# Editing a minibinder against parvalbumin beta 2

The target was parvalbumin beta 2 from Actinopteri.

Target sequence: MAFAGILNDADITAALAACKAEGSFDHKAFFTKVGLAAKSPADIKKVFEIIDQDKSDFVEEDELKLFLQNFSAGARALSDAETKVFLKAGDSDGDGKIGVDEFGAMIKA

Starting binder sequence: SNYVYSPEEEERIIERIMKFMVEIFQEVFVKYYNASEEELIKIMKIVIKAYLDNEKLPDYLWNKLYALIMELLDEMLPEHFQ

Backbone model:
Amino acid sequence: MAFAGILNDADITAALAACKAEGSFDHKAFFTKVGLAAKSPADIKKVFEIIDQDKSDFVEEDELKLFLQNFSAGARALSDAETKVFLKAGDSDGDGKIGVDEFGAMIKA
Amino acid sequence: SNYVYSPEEEERIIERIMKFMVEIFQEVFVKYYNASEEELIKIMKIVIKAYLDNEKLPDYLWNKLYALIMELLDEMLPEHFQ
């Protein structure tokens, strides 16, 4: 369990179930349901580091499309529309990437 | 919300959601195969509420679906613990 000690497994299951239908993903609702909205900046950084598996220090659109798979390997890819909304919310400086500070800010919004 | 769906729209929504719920229940039963019945019911309620809240349903339909889904859970639980 990559998120052991940070995120509750039942919360992950509920968050994934809630957005099972394509087009139903809402990143703010997901962060709340999965338990990220209540976490310290240090814990949020740990989650970002898990998501950023190639250690590029950024999450780009193609990685963001597969966001849910970080929580369960069998989870669906986001639609192109869902991915663009999610990227826009996190990419505050418009460089096509989400860094750790932008990730944290998006969760706190 | 005070929005009220037509009977035909409501039936389509209920059918879609109940189909997803069967799939979700099956996945949760596999994932939590070692959980006690009490623990599994607690987890299922969290999952059901999270799903229904995300559908952004008017209150009347949320309540109707919750009751239907809890009936479904009551039918599936004895089968799982046989």

All structures and outcomes here were computed, and binding was never measured.

## Trial 1

The edits were E23→Y, V28→S and A50→I. Binder E23 grazed target K20, V28 grazed target T13, and A50 rested against target A14 and K33. Predicted affinity decreased sharply relative to the starting design, which remained the parent sequence. The variant could not be placed reliably on the target. One possible cause was that branched isoleucine needed more room than the alanine site offered.

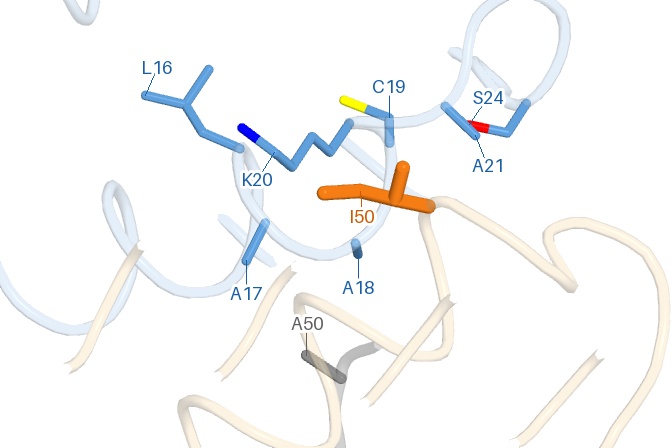
A50→I overlaid on the parent pose, with the old side chain gray, the new one orange and target residues, including A17, A18 and K20, blue. Dashes in these pictures mark polar contacts in a single prediction; the text goes by what most predictions agree on, which may be fewer bonds.

## Trial 2

E27→Q was paired with A50→M. On helix 1, binder E27 formed a salt bridge with target K20, while A50 on helix 2 lay against target A14 and K33. The result was a large decrease in predicted affinity, with no dependable bound structure. Glutamine lacks the charge for a salt bridge and methionine is much longer than alanine, so either edit could have been responsible.

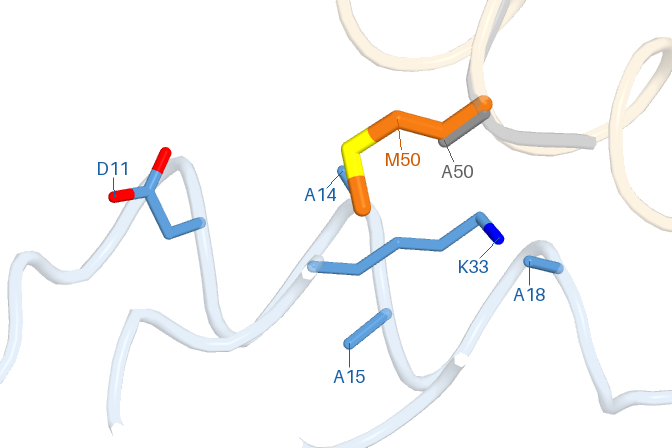
A50→M superimposed on the parent pose near target A14, A18 and K33.

## Trial 3

This trial combined I24→R and Y32→F. Binder I24 sat against target A17 and K20, and the loop residue Y32 hydrogen-bonded to target D9 and T13. Predicted affinity decreased steeply, and the binder's position became uncertain. Arginine brought charge to a nonpolar contact, while phenylalanine kept the ring but lacked tyrosine's hydrogen-bonding hydroxyl. Both were plausible costs.

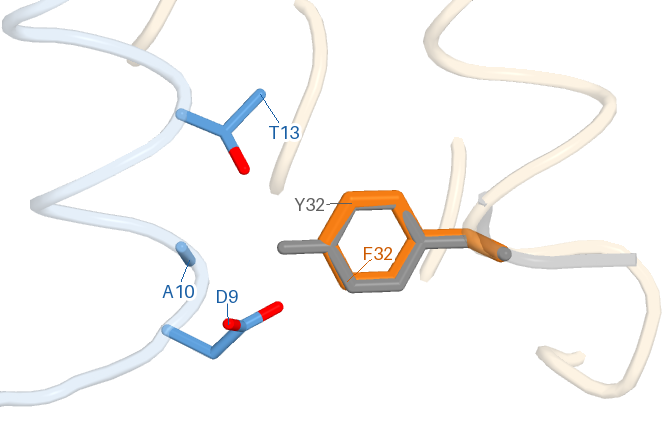
Y32→F laid over the parent pose beside target D9, A10 and T13.

## Trial 4

E23→Y, Y32→H and I43→W were made together. Binder E23 brushed target K20, Y32 hydrogen-bonded to target D9 and T13, and I43 leaned on target A10. A large decrease in predicted affinity followed, leaving no trustworthy contacts to inspect. Histidine can form hydrogen bonds but may have fallen short of tyrosine's reach, and tryptophan may have crowded target A10.

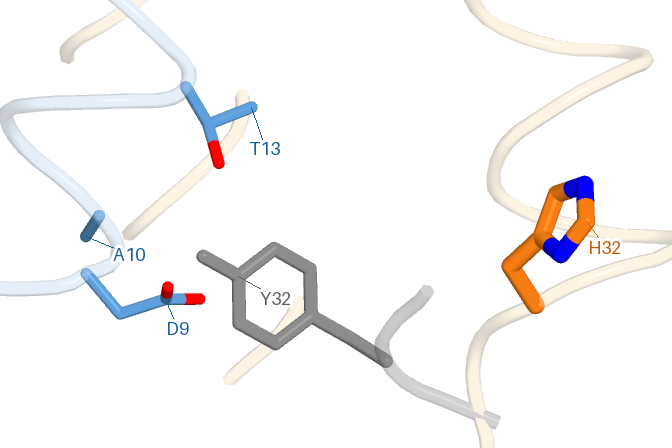
Y32→H overlaid on the parent pose with target D9, A10 and T13.

## Trial 5

The edits E23→P and I43→A replaced a residue at the fringe of target K20 and another resting on target A10. Predicted affinity decreased greatly, and no clear binding arrangement emerged. Proline lacks the backbone amide hydrogen that helices rely on, so it may have distorted helix 1. Alanine also offered less nonpolar surface than isoleucine.

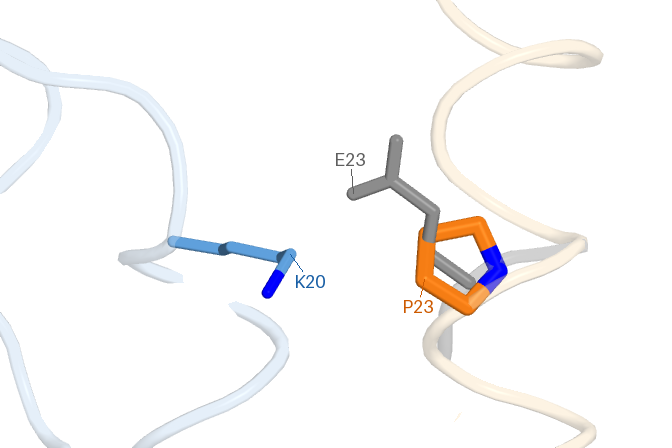
E23→P superimposed on the parent pose next to target K20.

## Trial 6

F20→I, I24→W and E27→Q all lay along one face of binder helix 1. F20 had touched target K20 and A21, I24 had touched target A17 and K20, and E27 had paired with that lysine's charge. The combination decreased predicted affinity by a wide margin. Placement was unreliable, perhaps because both the shape and the charge surrounding target K20 had changed at once.

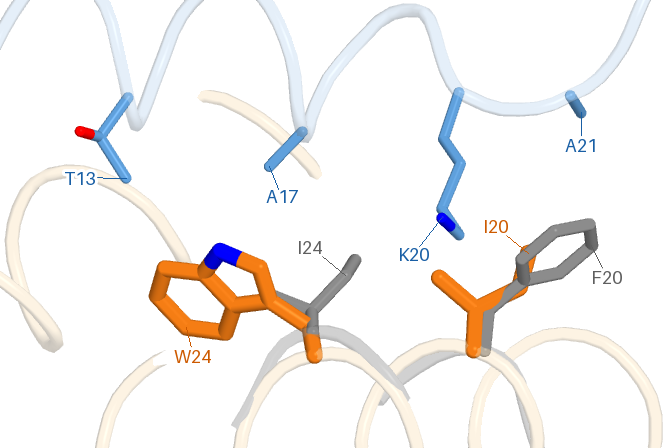
F20→I and I24→W laid over the parent pose near target A17, K20 and A21.

## Trial 7

Next came F20→D and E23→I. The ring of binder F20 lay against target K20 and A21, whereas E23 only skimmed the lysine. Predicted affinity decreased, though less severely than in the preceding trials. The new contacts were uncertain, but the short, charged aspartate was probably a poor substitute for the ring's packing surface.

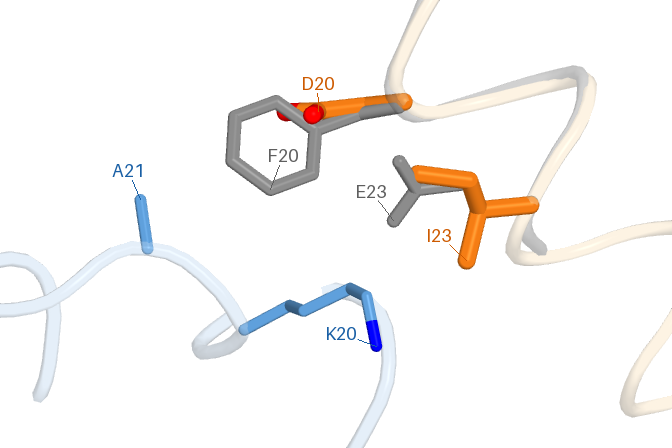
F20→D and E23→I beside target K20 and A21.

## Trial 8

On binder helix 2, I46→E accompanied Y51→F. I46 had made marginal contact with target A14, and Y51 had rested on target A18. There was a steep decrease in predicted affinity, with no reliable pose. Glutamate may have been repelled by nearby target D11, although a cost from losing the tyrosine hydroxyl could not be excluded.

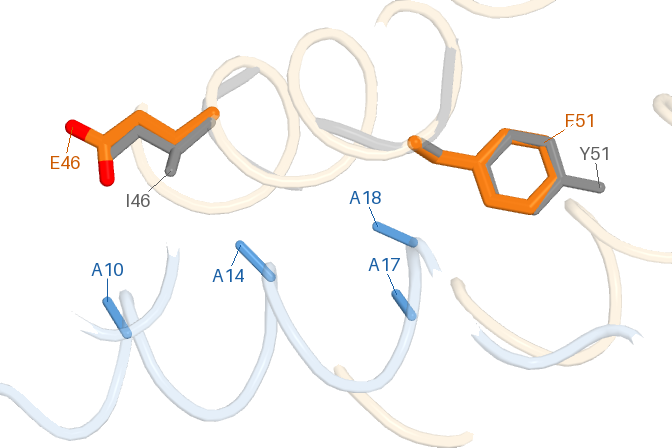
Y51→F and I46→E overlaid on the parent pose with target A10, A14, A17 and A18.

## Trial 9

The edits were F20→E, Y33→P and I46→L. Binder F20 contacted target K20 and A21, the loop residue Y33 had no consistent partner on the target, and I46 just reached target A14. Predicted affinity increased, and all three edits entered the parent sequence.

Binder E20 still lay against target K20 and gained a hydrogen bond to the backbone of target A21. L46 settled against target A10 and A14, while P33 made no lasting contact. Leucine branches farther from the backbone than isoleucine, which may have helped it reach the alanines. Glutamate may likewise have reached farther than the aspartate of trial 7, but no edit was tested alone.

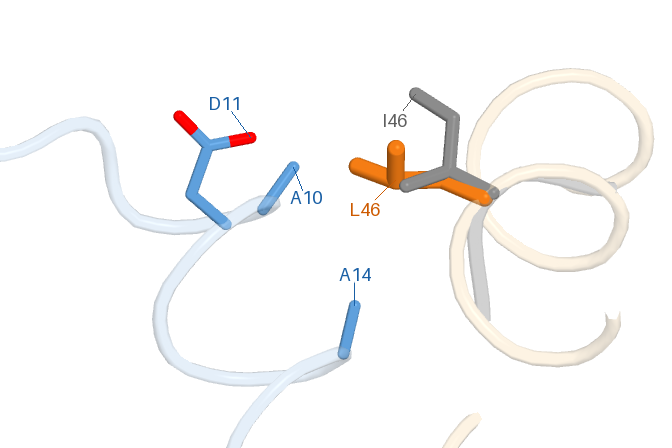
I46→L near target A10, D11 and A14.

## Trial 10

E20→K, I24→R and E27→N were applied to the new parent sequence. Binder E20 contacted target K20 and A21, I24 met target A17 and K20, and E27 supplied the salt bridge to that lysine. Predicted affinity decreased heavily, and the bound geometry was unresolved. Removing acids and adding positive charges around a target lysine probably turned attraction into repulsion.

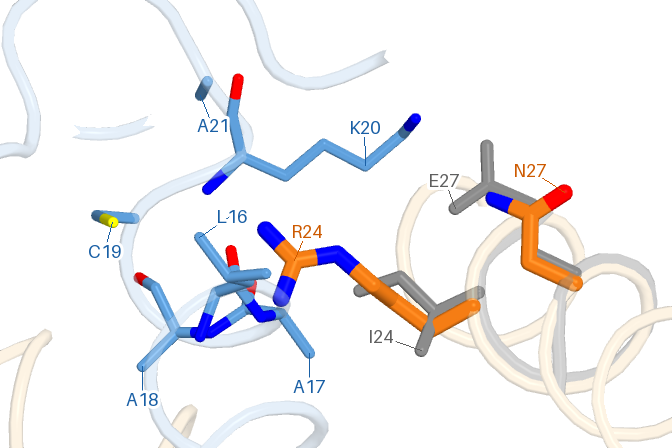
I24→R and E27→N superimposed on the parent pose near target A17, K20 and A21.

## Trial 11

A50→F was combined with D53→Q. Binder A50 fitted against target A14 and K33, and D53 formed a salt bridge with the same lysine. This pair produced a large decrease in predicted affinity and no credible pose. As with isoleucine and methionine, a bigger residue at position 50 may have held the helices apart, though the loss of charge at position 53 could also have explained the result.

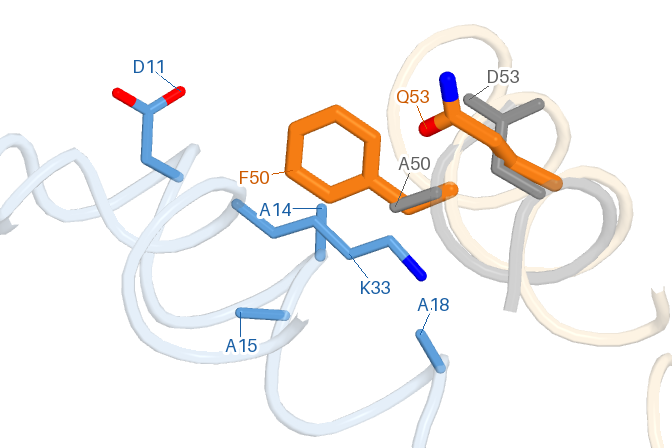
A50→F and D53→Q with target A14, A18 and K33.

## Trial 12

This trial made K31→T and V47→I. Binder K31 hydrogen-bonded to target T13, and V47 nestled against target T13 and A14. Predicted affinity decreased sharply. The new contacts could not be established, but threonine may have been too short to keep the hydrogen bond, or isoleucine's extra carbon too much for a close fit.

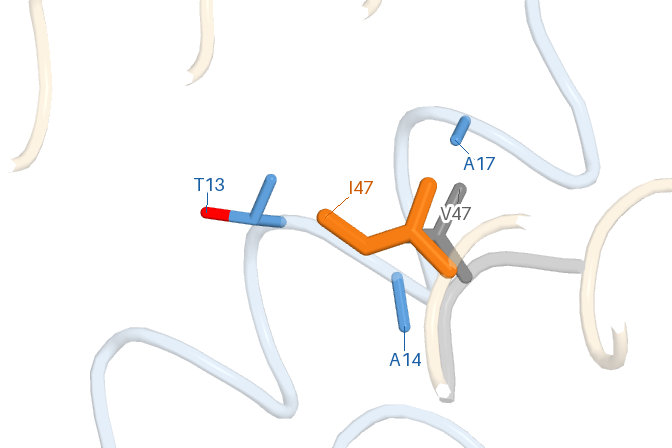
V47→I beside target T13, A14 and A17.

## Trial 13

E20→M and V30→A both fell on helix 1. Binder E20 touched target K20 and hydrogen-bonded to the backbone of target A21, while V30 had no persistent target contact. An increase in predicted affinity made this variant the parent sequence.

Binder M20 lost the hydrogen bond but lay against both target K20 and A21, and binder A30 stayed out of regular contact. Flexible, nonpolar methionine plausibly suited the lysine's hydrocarbon stem and the alanine's methyl group. Alanine also favors helices more than valine does, so either edit may have helped.

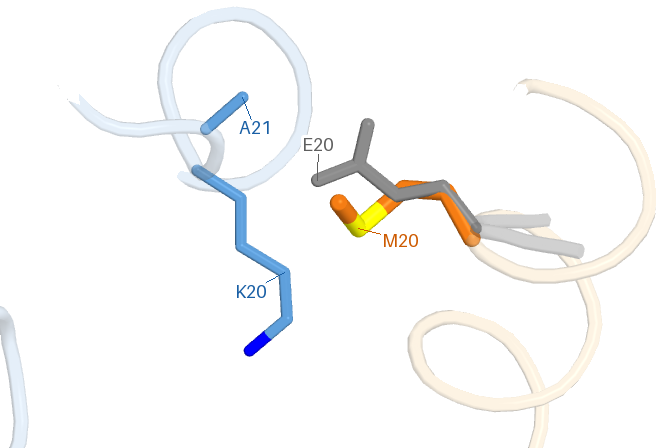
E20→M next to target K20 and A21.

## Trial 14

The edits were I24→K, L46→F and N54→M. Binder I24 contacted target A17 and K20, L46 covered target A10 and A14, and N54 hydrogen-bonded to the backbone of target A18 and S24. Together they greatly decreased predicted affinity, and the binder had no well-defined placement. Possible causes included a positive charge beside target K20, a rigid ring at position 46 and methionine's inability to replace the asparagine hydrogen bonds.

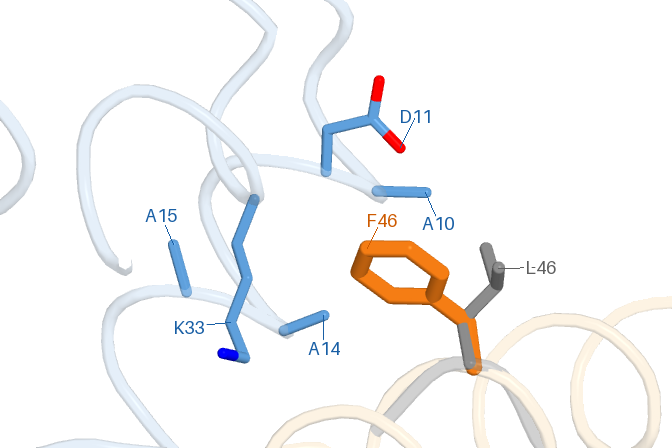
L46→F laid over the parent pose near target A10, D11 and A14.

## Trial 15

E27→Q and N54→Q altered the binder's salt-bridge partner for target K20 and its link to the backbone of target A18 and S24. The decrease in predicted affinity was large, and no dependable complex emerged. Every variant that neutralized E27 had fared poorly, suggesting that its charge mattered. At position 54, glutamine retained the amide but may have pushed it beyond its backbone partners.

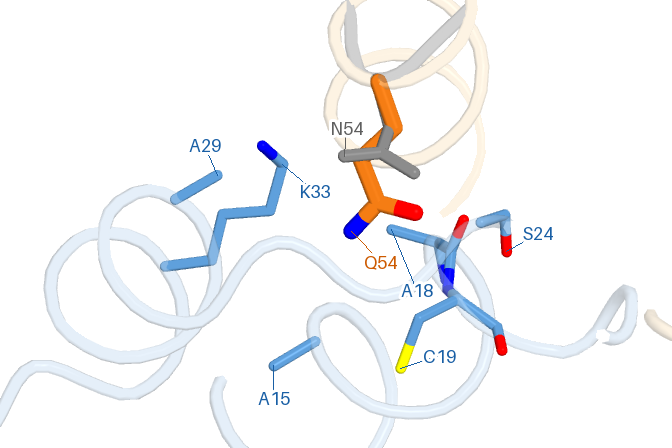
N54→Q overlaid on the parent pose with target A18, C19 and S24.

## Trial 16

L46→K and K49→E were made on helix 2. Binder L46 rested on target A10 and A14, and K49 had no stable contact with the target. Predicted affinity increased, and both edits were kept.

Binder K46 lay along target A10, D11 and A14 and formed a salt bridge with that aspartate, while E49 lightly touched target K33. Lysine's stem apparently preserved the nonpolar contact as its tip added a charge pair, consistent with the poor showing of the variant carrying glutamate there. E49 may also have helped by removing a like charge near target K33.

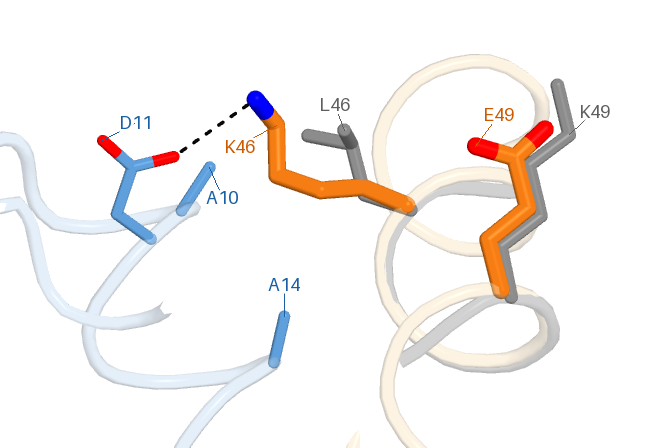
L46→K and K49→E with target A10, D11 and A14.

## The best design

The trial 16 variant was the best overall, with a large increase in predicted affinity over the start and a confidently modelled interface. Its net edits were F20→M, V30→A, Y33→P, I46→K and K49→E.

Final binder sequence: SNYVYSPEEEERIIERIMKMMVEIFQEVFAKYPNASEEELIKIMKKVIEAYLDNEKLPDYLWNKLYALIMELLDEMLPEHFQ

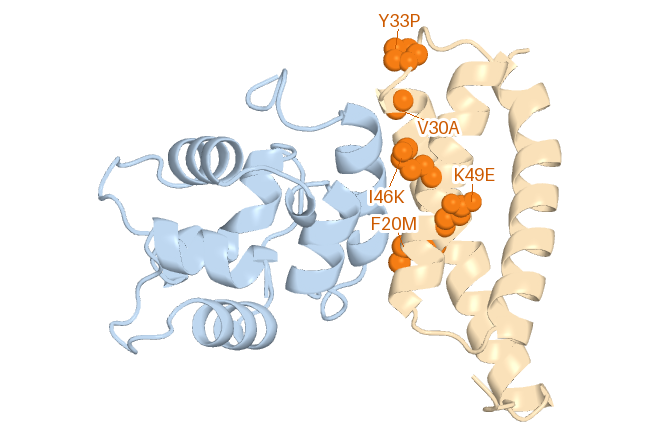
The final complex, with the target pale blue, the binder pale orange and side chains that differ from the start shown as orange spheres.

## What this target wants from a binder

The predictions favored a close nonpolar fit over the target's alanine-rich surface: binder M20 on target K20, I24 on target A17 and K20, V47 on target T13 and A14, a small A50 on target A14 and K33, and Y51 on target A18.

Around that patch, they favored complementary charges. The binder's acidic E27 and D53 paired with target K20 and K33, and its basic K31, K46 and K56 paired with target D9, D11 and D26, respectively. Hydrogen bonds came from binder Y32 to target D9 and T13, from K31 to target T13, and from N54 to the backbone of target A18 and S24.

The predictions argued against added bulk at binder position 50, positive charge or a large ring at 24, loss of the acid at 27, an acid or a ring at 46, and proline within helix 1. Variants with even conservative replacements of Y32, V47, Y51 or N54 also fared poorly. Because edits always came in groups, each of these preferences remained an inference.